# A minibinder against a Mesorhizobium ANTAR domain-containing protein

The target was an ANTAR domain-containing protein from an unclassified Mesorhizobium, and the sequence used may be just one domain of it. The site ran along a helix and the loop after it, where alanines and glycines leave shallow surfaces and accessible backbone. Every structure and binding outcome here was computed, and none was measured.

Target sequence: MHHPHVESPDIAKNVDKLLAEHCTGLLSMKDAIAILRERTGTDRSDADLAGLITKKAAHLGIAIVSDMH

Starting minibinder, 94 residues: SPEEEAQIRLFWIKVTAFALATNANEEFSPEEKRELIFIGMRNLYKRVRKPIRRNRKLARRLMREIFKKLGLPKDLQDLVIELYEEVVKEEESQ

A model of the two together, with the target as the first chain:
Amino acid sequence: MHHPHVESPDIAKNVDKLLAEHCTGLLSMKDAIAILRERTGTDRSDADLAGLITKKAAHLGIAIVSDMH
Amino acid sequence: SPEEEAQIRLFWIKVTAFALATNANEEFSPEEKRELIFIGMRNLYKRVRKPIRRNRKLARRLMREIFKKLGLPKDLQDLVIELYEEVVKEEESQ
Repeated sequence: MHHPHVESPDIAKNVDKLLAEHCTGLLSMKDAIAILRERTGTDRSDADLAGLITKKAAHLGIAIVSDMH
Repeated sequence: SPEEEAQIRLFWIKVTAFALATNANEEFSPEEKRELIFIGMRNLYKRVRKPIRRNRKLARRLMREIFKKLGLPKDLQDLVIELYEEVVKEEESQ
């Protein structure tokens, strides 16, 4: 049973890790989401993941490329 | 110098790409978009503060070049310019 109020610390940590791995370049949003799903098995929507990634990227000074087409 | 020009060019590429990505997310309010672009730009600017200070005219020219090359919409251009002026002013007051 999926519990929508429980934020997995695994997802947030994985986003931090993913962004740190790409801190010197440009990270594709589509690629970032795909990697995050592969690593965590998350079933959160692309929109939810994109929002989390964008917020964390801003605070880390990491650029994200919008390629969601 | 060519090295400083490259650093400033990369800064504008990153800021413009980030502004486009943040603006594309429909879950953010206009206020959240503005705040996130400001935060991201401020953090990116810290890496190029000295190159930009030494080359202010060049930095503005590269901004316009990158906005054109990446197709930044006019309303987002106006926002990014406003936020850039705020970031520069904030960093000069320190």

In the starting model, binder helix 1 placed F18 and T22 on the target helix around T54, while binder K14 and A21 met the target loop at A63, I64 and S66. The following binder loop set E27 against target A47 and F28 against target G51, T54 and K55. From binder helix 2, L36, I39, N43, L44 and R47 lined the target from K55 to G61.

All mutations were in the binder. Each variant was made from the running best, initially the starting design, and compared with it.

## Helix 2 and the loop before it

Variant G40I was predicted to be affinity-lowering. The glycine in helix 2 had only grazed target A58. Isoleucine packed against target A58 and G61, while binder F18 lost its contact with target A57. A bulky, branched side chain may have filled this narrow gap at the expense of neighbouring packing. Glycine stayed.

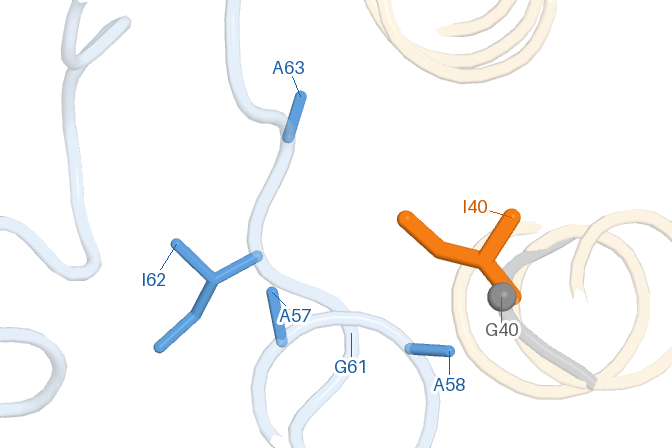
G40I beside target A57, A58, G61, I62 and A63, with the old side chain in gray, the new one in orange and target residues in blue. In every panel, a dashed line is a polar contact in that particular model; the text follows the consensus of the predictions, so the two can differ.

The N25L, E27Q, K57R variant showed improved binding to the target in the prediction. In the binder loop, N25 had skimmed target A47, A50 and G51, whereas leucine settled on target A50 and T54, whose methyl groups suit a nonpolar partner. Binder E27 had sat near the like charge of target D48. Glutamine removed that pairing, stayed against target A47 and hydrogen-bonded to its backbone. Position 57, in binder helix 3, had no stable target contact with either side chain, and binder F18 again let go of target A57.

The loop mutations offered the likeliest explanation, though their shares could not be separated here. All three mutations were carried into the new running best.

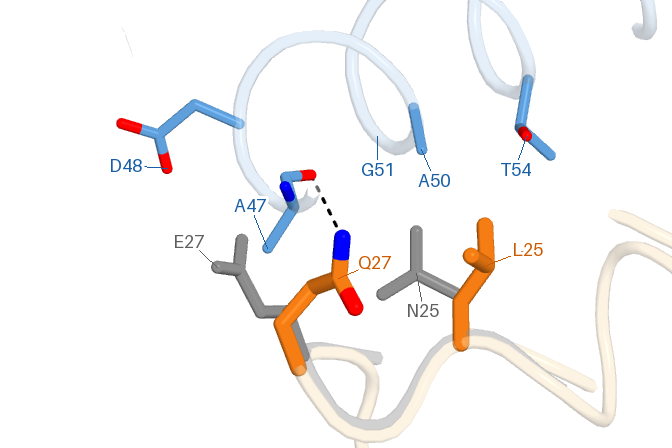
E27Q and N25L with target A47, D48, A50, G51 and T54.

With I13N, L20F and Q27M, predicted binding went down sharply. Methionine at 27 still lay against target A47 but could not donate glutamine's hydrogen bond. In helix 1, asparagine at 13 gave up a faint contact with target L26, and phenylalanine at 20 brushed target S66 as leucine had. Binder F18 gained target A63. The lost hydrogen bond or a less stable helix 1 could have contributed, and none of these mutations was kept.

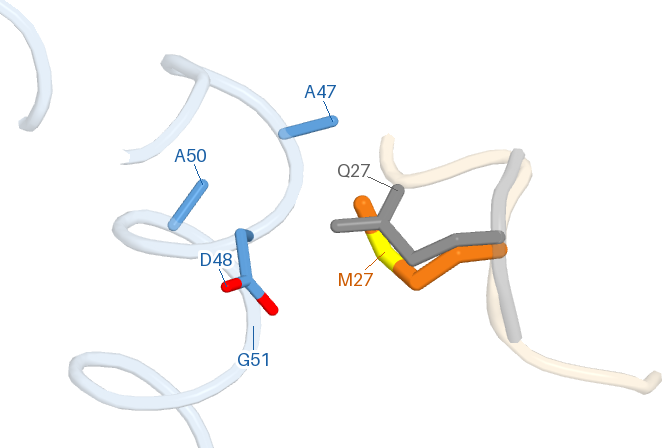
Q27M with target A47, D48, A50 and G51.

## Around target G61 and along helix 1

Following L44V, modelled binding to the target was reduced. Both side chains at this helix 2 position rested on target G61, so the contacts did not explain the drop. Valine is shorter and less favourable in a helix, and it may have covered the glycine less well. Leucine was retained.

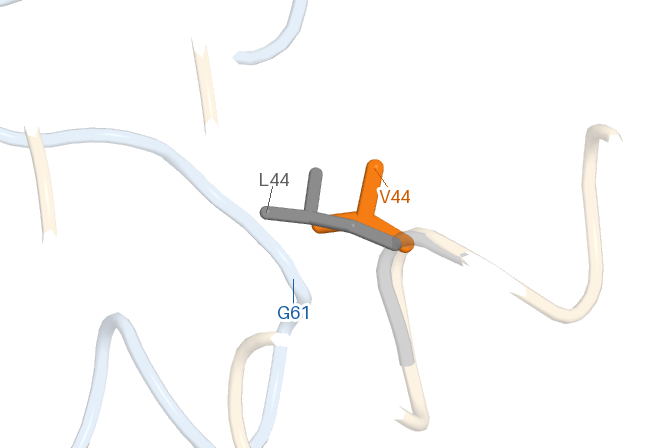
L44V next to target G61.

The L10R variant seemed, by prediction, to bind about as strongly as the running best. Neither leucine nor arginine at this helix 1 position engaged the target consistently, which fitted the indifference to an added charge. The mutation was not taken forward.

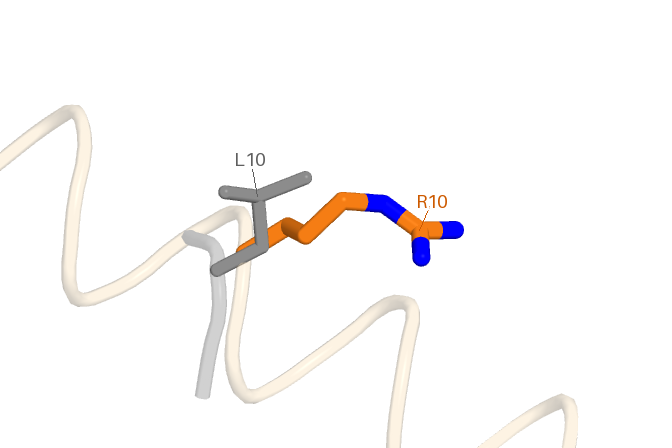
L10R, with no target residue near enough to be drawn.

L44M was a probable improvement in computed binding. Leucine had reached only target G61, while methionine lay across both G61 and A63, and binder F18 also picked up target A63. Taken with the valine result, this suggested that the position benefited from a long, flexible nonpolar side chain able to extend along the target loop. This variant became the running best.

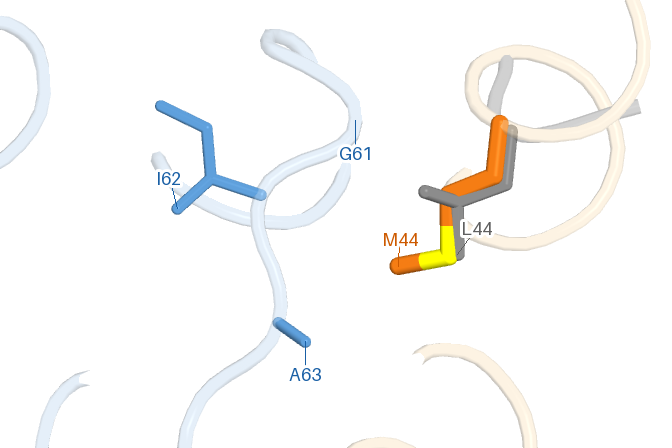
L44M with target G61, I62 and A63.

Variant A21R was predicted to be strongly affinity-lowering. The alanine in helix 1 had nestled against target I64 and S66. Arginine lost both and contacted target M29 instead. The helix probably approached the target loop too closely here to accommodate a long, charged side chain, and alanine stayed.

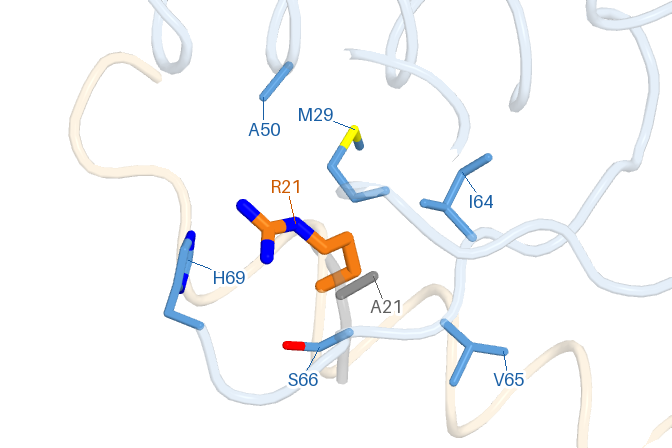
A21R among target M29, A50, I64, V65, S66 and H69.

The K14N variant showed essentially unchanged predicted binding. Asparagine at this helix 1 position packed on target A63 just as lysine had, so the contact apparently needed neither the charge nor the full length of lysine. The running best kept K14.

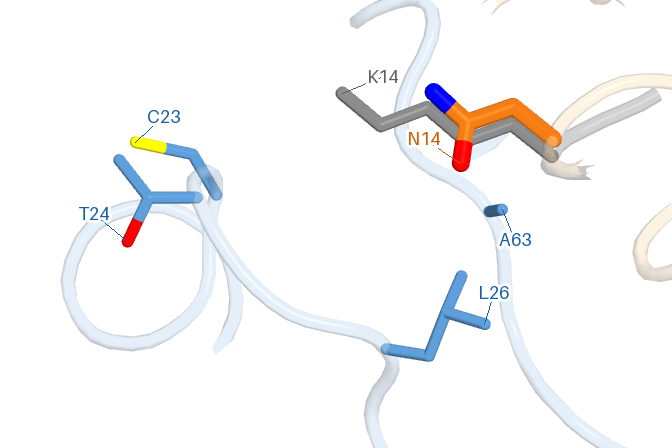
K14N with target C23, T24, L26 and A63.

## The binder loop and its flanking helices

When L25R, F38K and G40A were combined, computed binding went down. Arginine at 25 held on to target A50 but lost leucine's contact with target T54. In helix 2, position 38 stayed clear of the target, while alanine at 40 packed on target A58, where glycine had lightly touched A58 and G61. Binder F18 lost target A63. Poorer nonpolar cover from position 25 was a plausible cause, though not an isolated one, and the set was dropped.

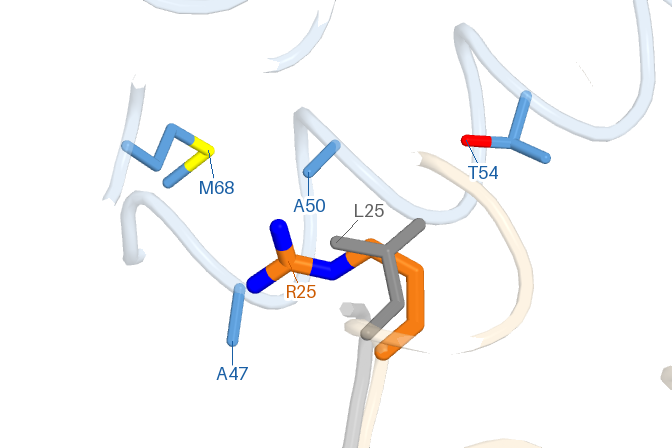
L25R with target A47, A50, T54 and M68.

Following P51A, predicted binding was effectively unaltered. This helix 2 position had no lasting target contact before or after, and any easing of the helix from removing proline brought no clear benefit. Proline remained.

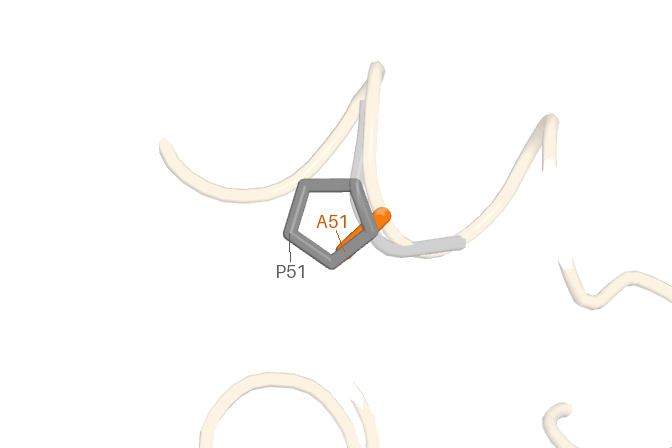
P51A, with no target residue close enough to appear.

The I13T, T22Y, L36F variant appeared in the modelling to bind far less strongly than the running best. It could not be placed on the target with confidence, so its contacts were unknown. Previously, binder I13 had grazed target L26, binder T22 had packed on target T54 and binder L36 on target K55. Larger aromatic rings at 22 and 36 might have crowded the target helix, but no single mutation could be blamed. The variant was set aside.

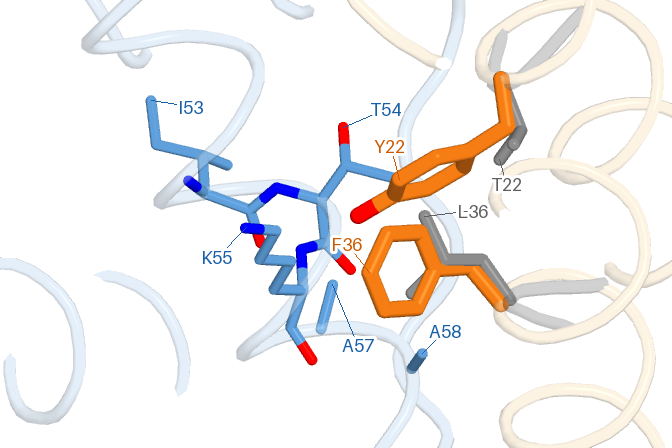
T22Y and L36F, laid onto the earlier design's pose, with target I53, T54, K55, A57 and A58.

A17G with L20K and I39F was a probable large impairment of modelled binding. In helix 2, I39 had packed on target A58 and H59, whereas phenylalanine merely brushed A58. In helix 1, lysine at 20 lost a light contact with target S66. Glycine at 17 grazed target I64 and V65 as alanine had, now with S66 too, and binder A21 gained target V65. Weaker packing at 39 and a helix-loosening glycine were both credible causes. None of the mutations was adopted.

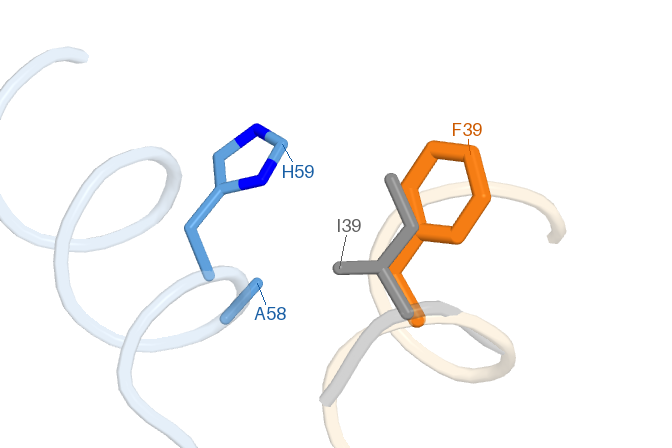
I39F beside target A58 and H59.

Variant K14L, L25K, N43K was predicted to lower affinity greatly. N43, in helix 2, had hydrogen-bonded to the backbone of target A58 and H59 near the end of the target helix, where carbonyl groups tend to lack partners. Lysine lay against target H59, L60 and G61 without those bonds. Lysine at 25, like arginine, kept target A50 but lost T54.

Leucine at 14 added target L26 to its contact with A63, and binder L36 gained target A58, but binder F18 lost target T54 and binder Q27 no longer packed on target A47. The lost bonds and the uncovering of target T54 may together have outweighed the gains. The running best stood.

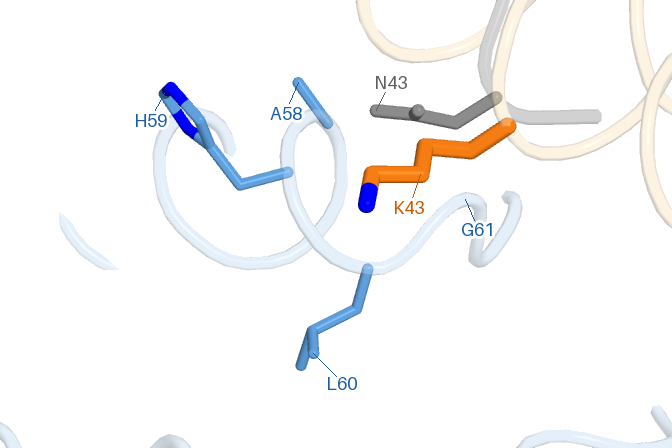
N43K with target A58, H59, L60 and G61.

## Around target T54 and A58, and away from the interface

The G40D variant showed about the same computed binding as the running best. Where glycine had only skimmed the target, aspartate packed on target A58 and hydrogen-bonded to the backbone of target I62, while binder F18 lost target A63. The bond may have offset the cost of fitting a side chain here, a compensation unavailable to isoleucine or alanine. Glycine was kept.

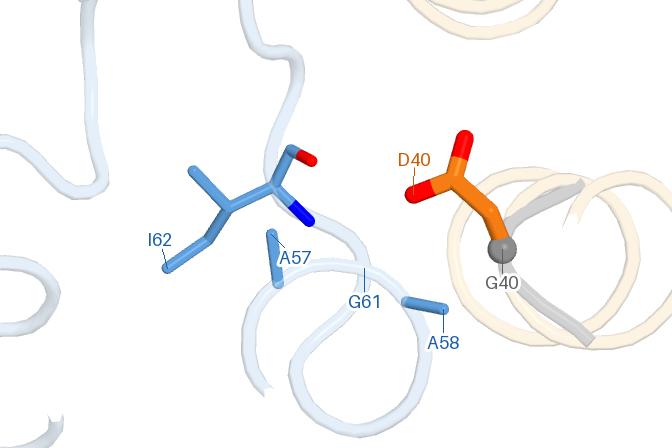
G40D with target A57, A58, G61 and I62.

With F28W, predicted binding stayed put. The larger ring in the binder loop kept target G51 and K55 but lost T54. Binder E26 gained target A47, while binder F18 lost target A63, binder T22 lost target T54 and binder Q27 lost its hydrogen bond. The contacts did not explain the even outcome, which cautioned against treating any of those lost as indispensable. Phenylalanine stayed.

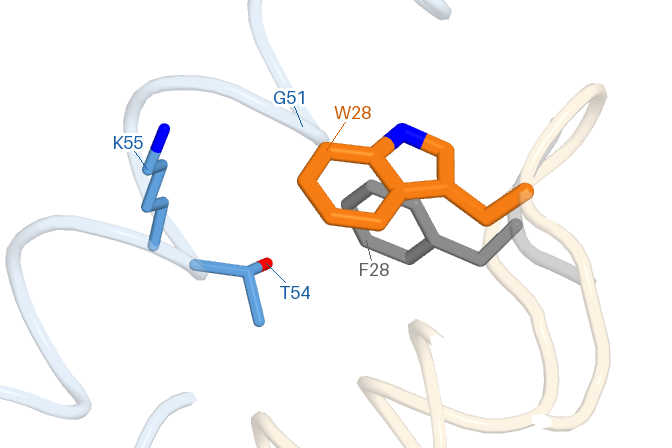
F28W against target G51, T54 and K55.

Following L25G, modelled binding was reduced. Leucine's packing on target A50 and T54 disappeared, and no other contact changed. This single mutation supported a contribution from leucine itself, in line with the arginine and lysine variants, although glycine may also have loosened the loop. L25 was retained.

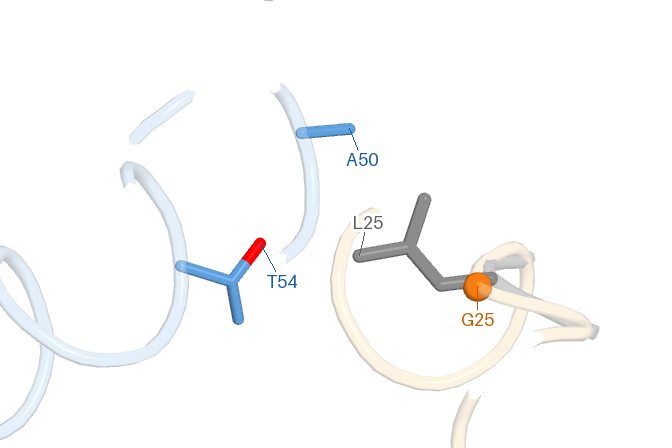
L25G with target A50 and T54.

The Q7L, W12M, K69E variant seemed, in the prediction, to bind less strongly than the running best. Positions 7 and 12 in helix 1 and 69 in helix 3 made no stable target contact in either design, so the interface offered no explanation. An effect on the binder's own fold or charge was possible. The set was not carried forward.

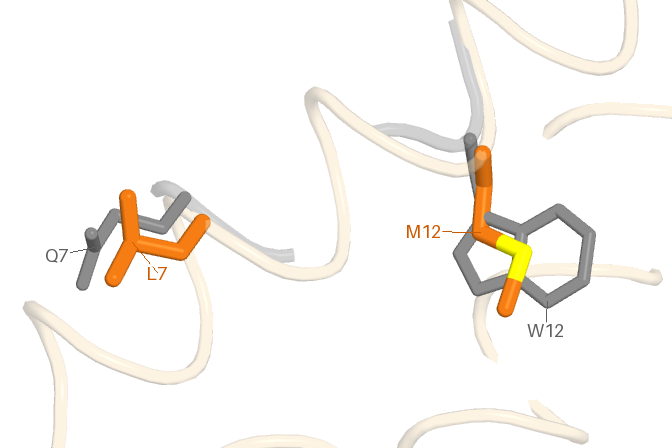
Q7L and W12M, with no target residue within drawing range.

F18N was a probable impairment of predicted binding. From helix 1, the phenylalanine ring had spanned target T54, A57, A58 and A63. Asparagine gave up all of that packing for a hydrogen bond to the backbone of target I64, which apparently could not replace broad nonpolar cover. F18 stayed.

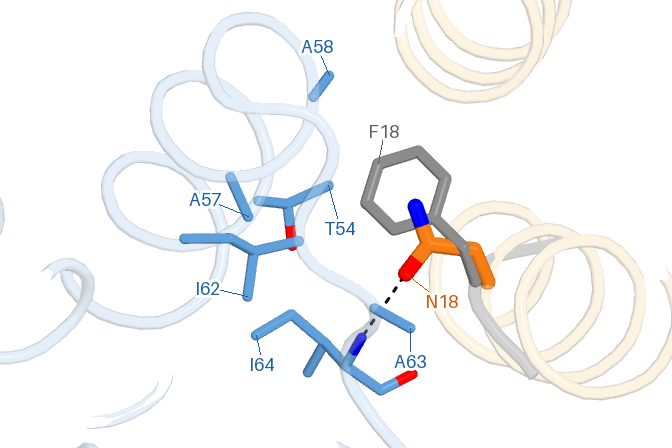
F18N with target T54, A57, A58, I62, A63 and I64.

Variant L36K, I39V, M44L was predicted to be severely affinity-lowering, and no reliable bound arrangement emerged. All three mutations fell on the contact face of helix 2. Lysine at 36 would have brought a like charge toward target K55, valine would have shortened the side chain on target A58 and H59, and leucine reversed the earlier gain at 44. Their separate effects were unknown, and the variant was discarded.

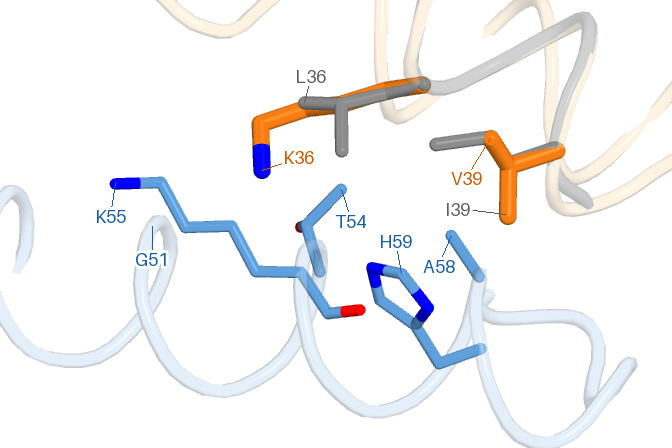
L36K and I39V, laid onto the earlier design's pose, with target G51, T54, K55, A58 and H59.

## The final complex

The best design overall was the L44M variant, which also carried N25L, E27Q and K57R. Its predicted binding was far better than that of the starting design, and its interface was modelled with confidence.

Final sequence: SPEEEAQIRLFWIKVTAFALATNALEQFSPEEKRELIFIGMRNMYKRVRKPIRRNRRLARRLMREIFKKLGLPKDLQDLVIELYEEVVKEEESQ

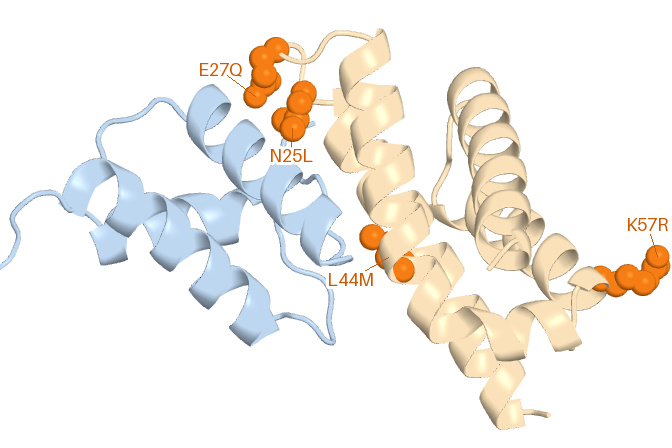
The whole final complex, with the target in pale blue, the binder in pale orange and side chains that differ from the start as orange spheres.

## What the target wants from a binder

The predictions favoured nonpolar cover over the target's small residues. Single mutations supported an aromatic ring at binder 18 over target T54, A57 and A58, leucine at binder 25 over target A50 and T54, and methionine at binder 44 along target G61 and A63. They also favoured alanine over arginine at binder 21, against target I64 and S66. Binder 28 accepted either phenylalanine or tryptophan, and binder 14 either lysine or asparagine.

Around this packing, the favoured design hydrogen-bonded to target backbone, from binder Q27 to target A47, binder N43 to target A58 and H59, and binder R47 to target L60 and G61. Binder T22, L36 and I39 completed the cover of the target helix. The case for these residues was less direct, since R47 was never varied and the others changed only in combinations.

The predictions argued against a long, charged side chain at binder 21, isoleucine at 40, valine at 44, asparagine at 18 and glycine at 25. More tentatively, they disfavoured positive charges at binder 25, 36 and 43, aromatic rings at 22, 36 and 39, and an acidic residue at 27 beside target D48.